The target is a lectin from Nectriaceae.

Target sequence: MHASTVFAAAIALAHAAIAAPATTPKEPREIIQTWPEPIEAQTPADGSIQKRFAGGWCGIHVHGHKKTDTSVRSGWIKILDASGYLVFENAEIWQDSGSIIIEAQAGGMPEKMYATIFPSGDPNKGSIAEFRYGEKAWRSGESHSEYLEGDLLICKVGYWNDGPGLVSGYKEIDLDCGFSC

Starting minibinder: MKKKKYNWSKKSYIRGILFLIDYLKDELKDDPDAKEVFKEMDEIRDNIYKMSKDELNDAFNWLVDEVKKVLSQ

The two are predicted to dock like this:
């Protein structure tokens, strides 16, 4: 129970809880993606059609790019149901400015996901992504969502890095997020 | 805080629990006061495939509470 909470708050502010990350992105380093690999399918327990959306702990992955010397940026998302099954994926969207806004409802998802990549409009400032799913809303690296009776969306936010295909002046970043669906 | 009954499959609970444990281990890795949290998480991980649905639900709720403490700092 502790404790460290108070300590952190006392010094820097505490705001670990708050929006720690109005800060610049961290230096690039190894990014560990815990999924989006599909989990092996389980036998359907009730004889239902295999294509039904599995509720539970769902996943959303965000991938983003920024060009180092221009305002060009891009991103895409993937959404997994609670069985690890890919239910939504969009083609990468490229823009010269502003936020990348993706609306996703597929594969039997009970609500629409609104994902906004680079919500400040600047890939170098603030959160990498914001999300709304039904009545819940979150930011990567901080929480703006209210606590809804134990519901949570939480992201492991990666770091800007050169990626495996280092052909040009791009950096890439990945977020691995989980949420109850 | 009220505990929620999610009524998920065991597989879904396990995915969520392991996700939250991994998140907390990274967030708390340098916190000297988090030893008891780490101990509890290790016990959950060590026994996770032997837990009943009710035990998994309780573990998940506990992890949500711990995450919310981190987010509220």
């Amino acid at each position: 129970m502790h404790a460290s909470t108070v300590f952190a708050a006392a010094i820097a502010l505490a705001h670990a809880a708050i929006a720690a990350p109005a800060t610049t992105p961290k230096e690039p380093r190894e990014i560990i993606q815990t999924w989006p690999e599909p989990i092996e399918a389980q036998t359907p327990a009730d004889g239902s059609i295999q294509k039904r959306f599995a509720g539970g702990w769902c996943g959303i992955h965000v991938h983003g790019h920024k060009k180092t010397d221009t305002s060009v940026r891009s991103g895409w998302i993937k959404i997994l149901d609670a069985s690890g099954y890919l239910v939504f994926e969009n083609a990468e969207i490229w823009q010269d400015s502003g936020s990348i806004i993706i609306e996703a409802q597929a594969g039997g998802m009970p609500e629409k996901m609104y994902a906004t990549i680079f919500p400040s409009g600047d890939p170098n400032k603030g959160s990498i992504a914001e999300f709304r799913y039904g009545e819940k809303a979150w930011r990567s690296g901080e929480s703006h969502s209210e606590y809804l009776e134990g519901d949570l969306l939480i992201c492991k936010v990666g770091y800007w890095n050169d990626g495996p295909g280092l052909v040009s002046g791009y950096k890439e970043i990945d977020l691995d997020c989980g949420f109850s669906c | 805080m009220k505990k929620k009954k999610y009524n998920w499959s065991k597989k879904s609970y396990i995915r969520g629990i392991l996700f939250l444990i991994d998140y907390l281990k990274d967030e708390l890795k340098d916190d000297p006061d988090a030893k008891e949290v780490f101990k509890e998480m290790d016990e959950i991980r060590d026994n996770i495939y032997k837990m009943s649905k009710d035990e998994l639900n309780d573990a998940f709720n506990w992890l949500v509470d711990e995450v919310k403490k981190v987010l509220s700092q």

All structures and binding effects here are predictions from assessing modelled interfaces, not measurements.

## Trial 1: Positions 11 and 15

What does K11A/R15N do in the binder's first helix?

Result: The pair is expected to hurt badly. A11 rests against target I39, and N15 retains arginine's hydrogen bond to the backbone of target A82. However, the binder shifts, its W8 leaving target S180 and its V67 leaving target I154. The cost may lie in these distant losses. The starting design remains the parent, the best so far, on which each trial builds.

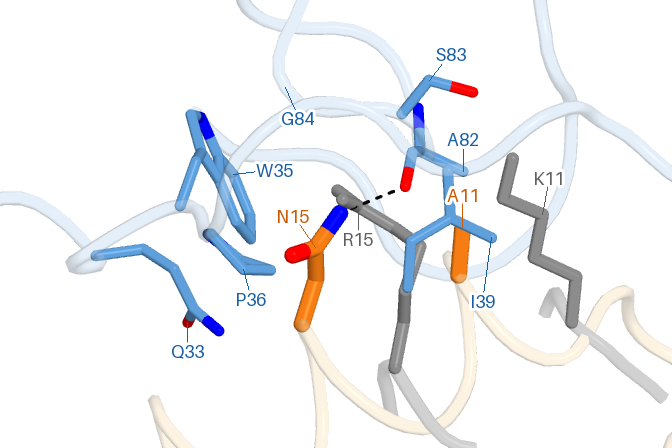
R15N and K11A near target I39 and A82, with old side chains gray, new ones orange and target residues blue. These views use one predicted model apiece and draw its polar contacts as dashes; the text counts only contacts that most of the models share.

## Trial 2: Smaller side chains

How does the binder take K2L/F19L/D22S?

Result: It is expected to hurt greatly, and no reliable pose emerges. In the parent, K2 has no lasting contact, but F19 lies against target W35, W57, I154, K156 and D176 through G178, while D22 forms a salt bridge with target K156. Shrinking the ring and removing the charge plausibly undermine this patch together.

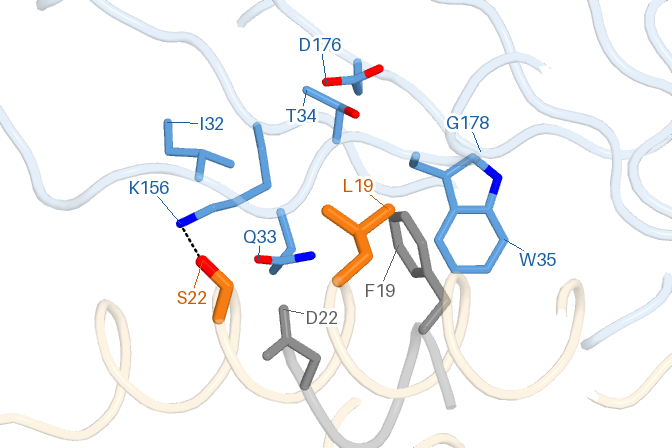
F19L and D22S beside target W35, K156 and D176.

## Trial 3: An amide and a valine

What about F19Q/L71V, in helix 1 and the tail?

Result: A large setback is expected. Q19 hydrogen-bonds to target W57 and touches W35 and P36, but loses the ring's contacts along the target's strands. V71 gives up leucine's packing on target I154. A polar bond seems a poor exchange for so much nonpolar contact.

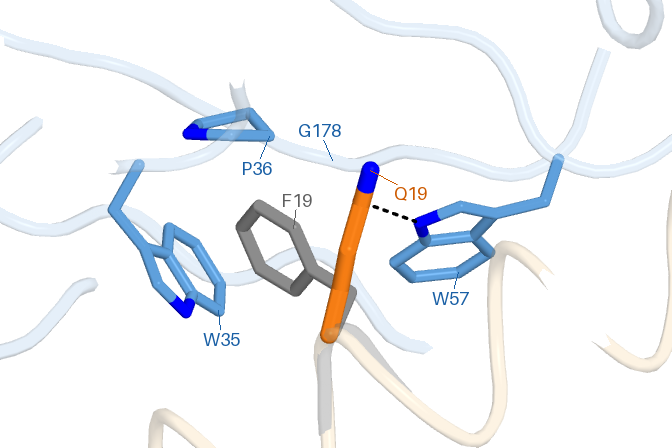
F19Q near target W35, P36 and W57, with the old binder laid onto the new pose.

## Trial 4: Larger side chains

Does D22E/V67F, spanning helices 1 and 3, help or hurt?

Result: This is expected to hurt severely. E22 keeps the charge but trades the salt bridge to target K156 for contact with target I32 and T34, suggesting that length matters too. F67 touches the same target residues as valine, L152 and I154, while binder L20 slips off target W57.

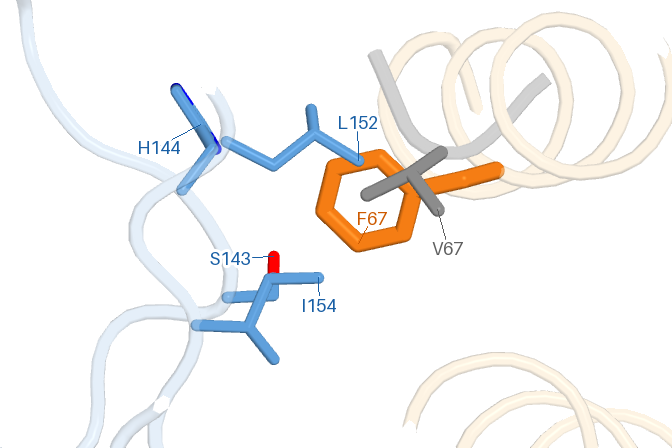
V67F beside target L152 and I154.

## Trial 5: A proline in the opening loop

What follows from Y6P/K11R/D65E?

Result: Predicted binding suffers greatly. P6 loses tyrosine's hydrogen bond to the backbone of target G150; proline has no donor to offer. R11 gains a bond to the backbone of target S83, but binder R15 loses its own to target A82. Position 65 stays clear of the target.

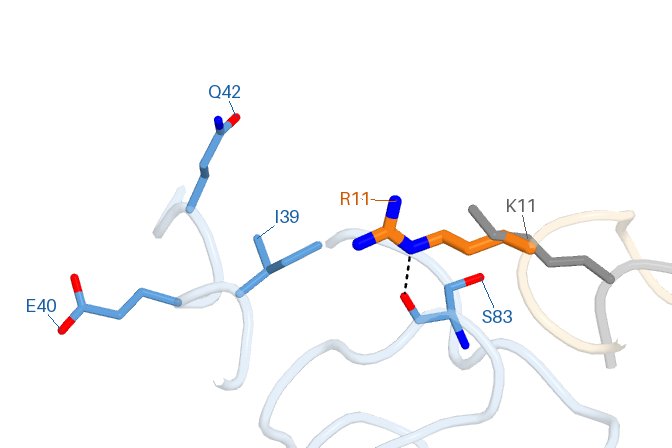
K11R near target I39 and S83.

## Trial 6: Positions 15, 33 and 70

How does R15K/D33N/V70F fare?

Result: It is expected to help, and becomes the parent. Arginine bonded only to the backbone of target A82, whereas K15 reaches those of W57, D81 and A82. Lysine's compact amino group may fit better among these carbonyls. Binder K68 and L71 also gain hydrogen bonds, to target G150 and S143. Neither N33 nor F70 makes steady contact, though indirect effects remain possible.

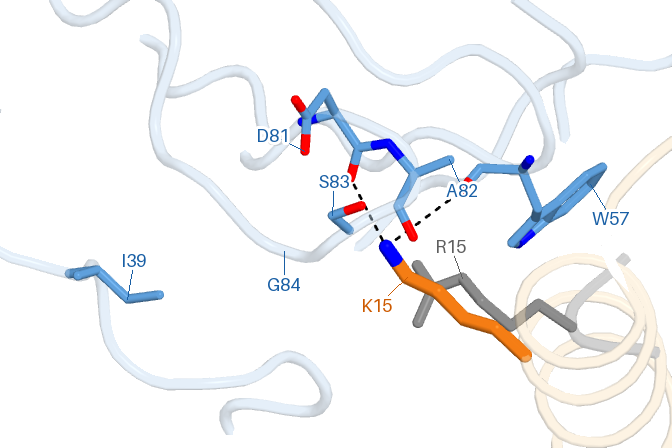
R15K among target W57, D81 and A82.

## Trial 7: Three nonpolar positions

What happens with W8P/F19Q/V67F?

Result: These substitutions are expected to hurt heavily, leaving no dependable pose. The parent's W8 covers target G56, W57 and S180, which proline could hardly match. F19Q and V67F have each appeared in unfavorable combinations already, so the blame cannot be divided.

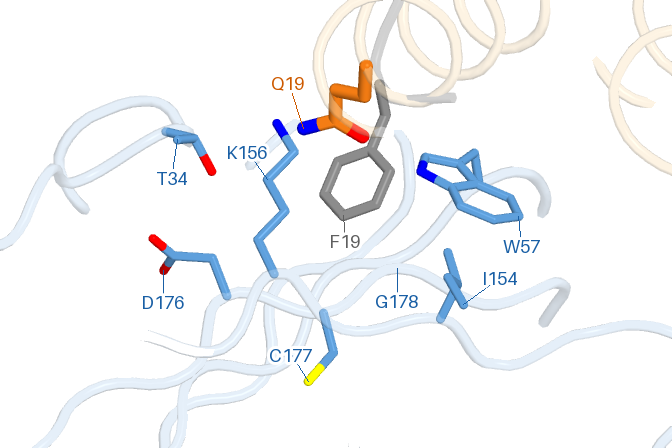
F19Q near target W57, I154 and K156, with the variant laid onto the parent's pose.

## Trial 8: Positions 23, 26 and 72

Where does Y23K/D26M/S72G take the design?

Result: The combination is expected to hurt. K23 keeps tyrosine's packing on target I154 and C155 and adds a bond to the C155 backbone, but loses target K156. Neither M26 nor G72 holds a contact. Binder K68 and L71 let go of target G150 and I154 respectively, which may offset the new bond.

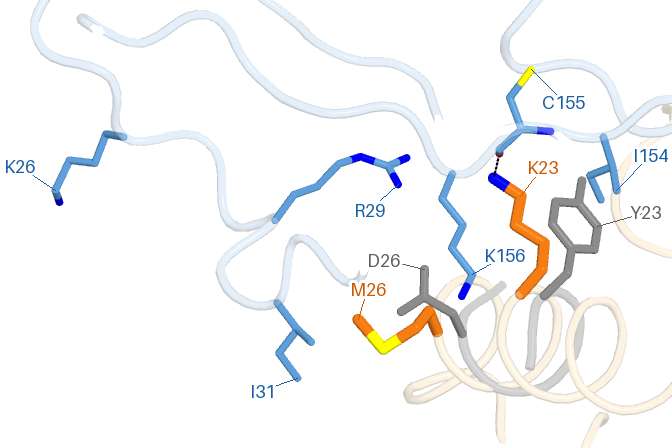
Y23K and D26M, with target I154, C155 and K156.

## Trial 9: The tail

Do the terminal substitutions S72K/Q73I matter?

Result: They do, and are expected to hurt. I73 finds target Y147, while K72 loses serine's faint contacts. The binder moves, breaking the bonds from its K68 to target G150 and its L71 to target S143. Even peripheral residues can apparently disturb their neighbors.

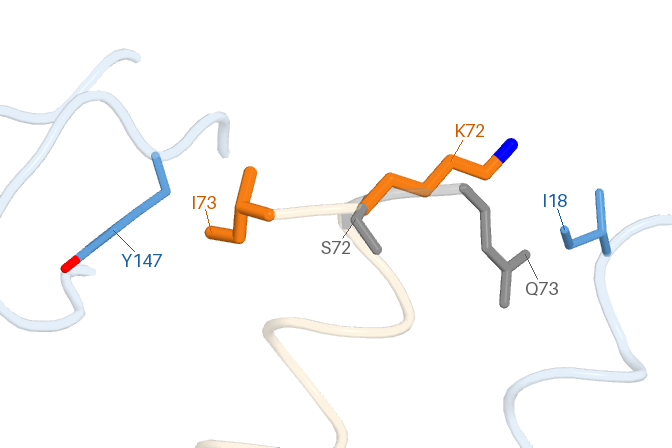
S72K and Q73I near target Y147, with the old binder laid onto the new pose.

## Trial 10: Two rings

Can W8Y/F19M stand in for the original aromatics?

Result: The exchange is expected to hurt a great deal, and no convincing pose is found. Both original rings lie against target W57. Tyrosine is smaller than tryptophan, and methionine lacks a flat face, so this surface may require shape as well as hydrophobicity.

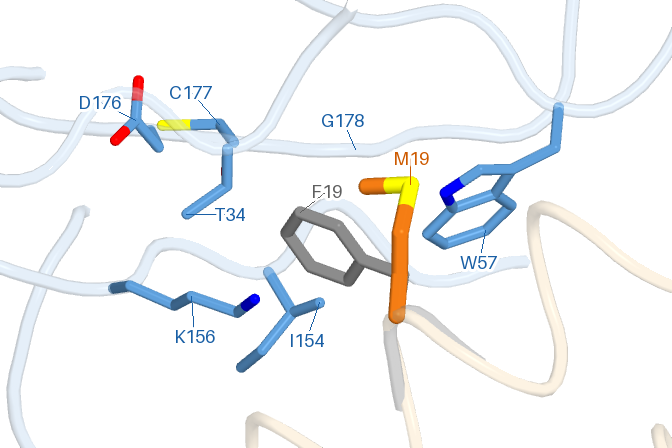
F19M near target W57, I154 and K156, with the variant laid onto the parent's pose.

## Trial 11: Positions 20 and 22

What comes of L20F/D22E in helix 1?

Result: Expect it to hurt sharply. F20 extends leucine's contact with target W57 to L152 and I154, but E22 only grazes target K156. Glutamate again loses the salt bridge, and the parent's bonds to target G150 and S143 go too.

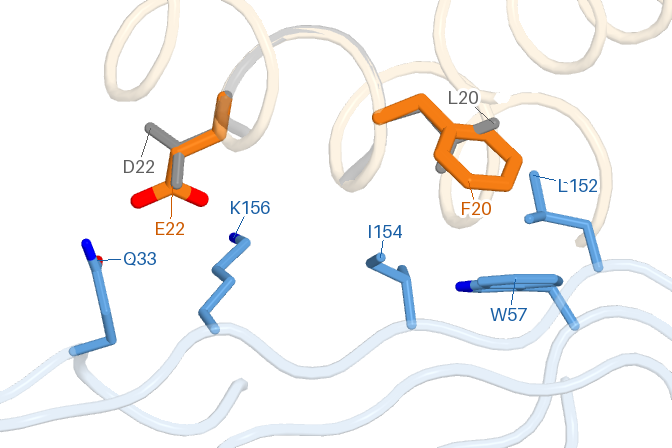
L20F and D22E near target W57, I154 and K156, with the old binder laid onto the new pose.

## Trial 12: An amide and a tyrosine

How about D22N/L71Y?

Result: This pair is expected to do substantial harm. N22 has aspartate's size but no charge for a salt bridge, and both it and binder F19 lose target K156. Y71 still meets target S143 and I154, but the backbone bond to S143 disappears, perhaps because the ring displaces the tail.

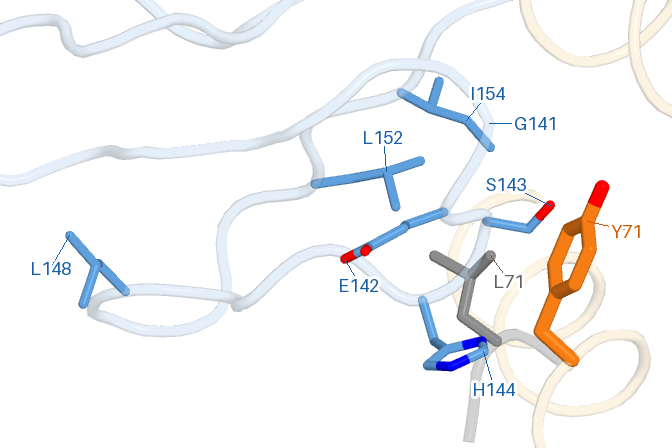
L71Y beside target S143 and I154.

## Trial 13: Both ends

What does K4L/W8S/L71F do to the terminal loops?

Result: It is expected to hurt considerably, and the binder has no credible placement. L4 removes a like charge near target K136, but also the salt bridge to target D151. S8 discards the ring on target W57, and F71 adds bulk beside target S143. Any of these could contribute.

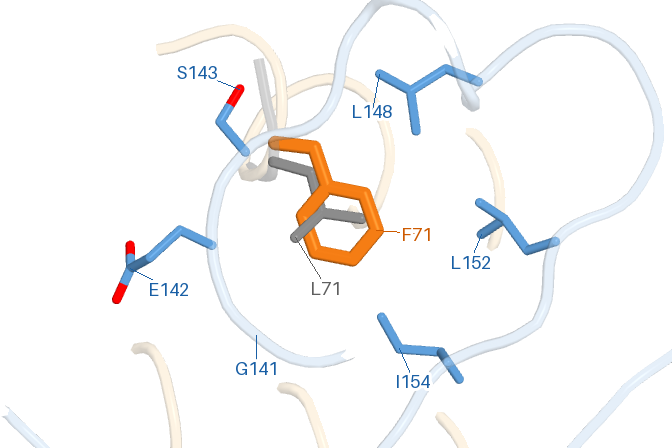
L71F near target S143 and I154, with the variant laid onto the parent's pose.

## Trial 14: Positions 15, 16 and 73

What is the effect of K15A/G16D/Q73L?

Result: A steep loss is predicted, with no trustworthy pose. Alanine cannot make lysine's hydrogen bonds. Binder G16 just brushes target W57, so aspartate may force bulk and charge against that ring. Position 73 had no lasting contact to lose.

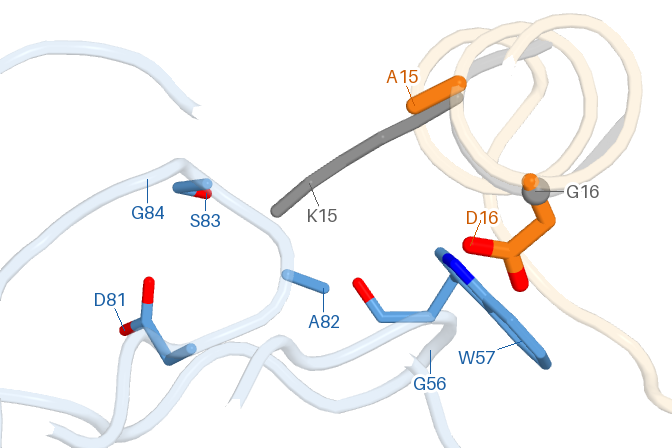
K15A and G16D near target W57, D81 and A82, with the variant laid onto the parent's pose.

## Trial 15: Leucine and lysine

And K15L/Y23K, both in helix 1?

Result: The pair is expected to help, and is kept. L15 gives up lysine's bonds and settles against target W35, so those bonds appear dispensable. K23 again bonds to the backbone of target C155, this time retaining contact with K156. Binder Y6 and K11 pick up bonds to target G150 and S83. Because Y23K also appeared in the unfavorable trial 8, its accompanying substitutions evidently matter.

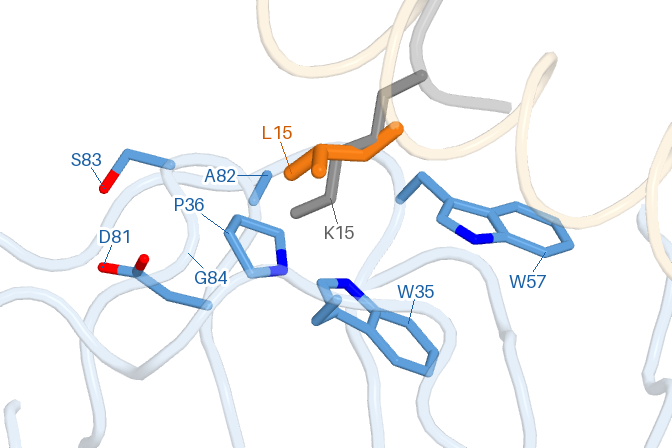
K15L near target W35, W57 and A82.

## What the predictions favor

The best design overall comes from trial 15 and carries R15L/Y23K/D33N/V70F. Its interface is modelled with confidence, and it is expected to bind far better than the start.

Final sequence: MKKKKYNWSKKSYILGILFLIDKLKDELKDDPNAKEVFKEMDEIRDNIYKMSKDELNDAFNWLVDEVKKFLSQ

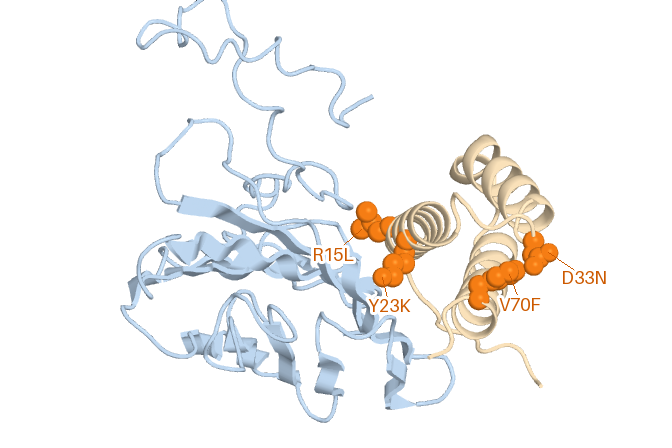
The final complex, target pale blue and binder pale orange, with side chains that differ from the start as orange spheres.

No substitution is tried alone, so these preferences are inferences. The predictions favor an aromatic core: binder F19 across target W35, W57 and the strands around I154 and C177, with binder W8 and F60 also on W57. Binder L20 and V67 supply aliphatic packing on target L152 and I154, and L71 holds the tail by target S143 and H144.

Around that core, they favor a short acid at binder position 22 for target K156, and lysines at 4 and 68 for target D151, E146 and E149. Binder Y6, K11, S12 and K23 hydrogen-bond to the target backbone at G150, S83, W57 and C155 respectively. Position 15 accommodates either lysine bonding around target A82 or, alongside K23, leucine against target W35.

The predictions argue against replacing binder W8, F19 or D22, even conservatively. Larger rings at 20, 67 or 71, proline at 6 and an acid at 16 likewise appear only in designs expected to bind much less well.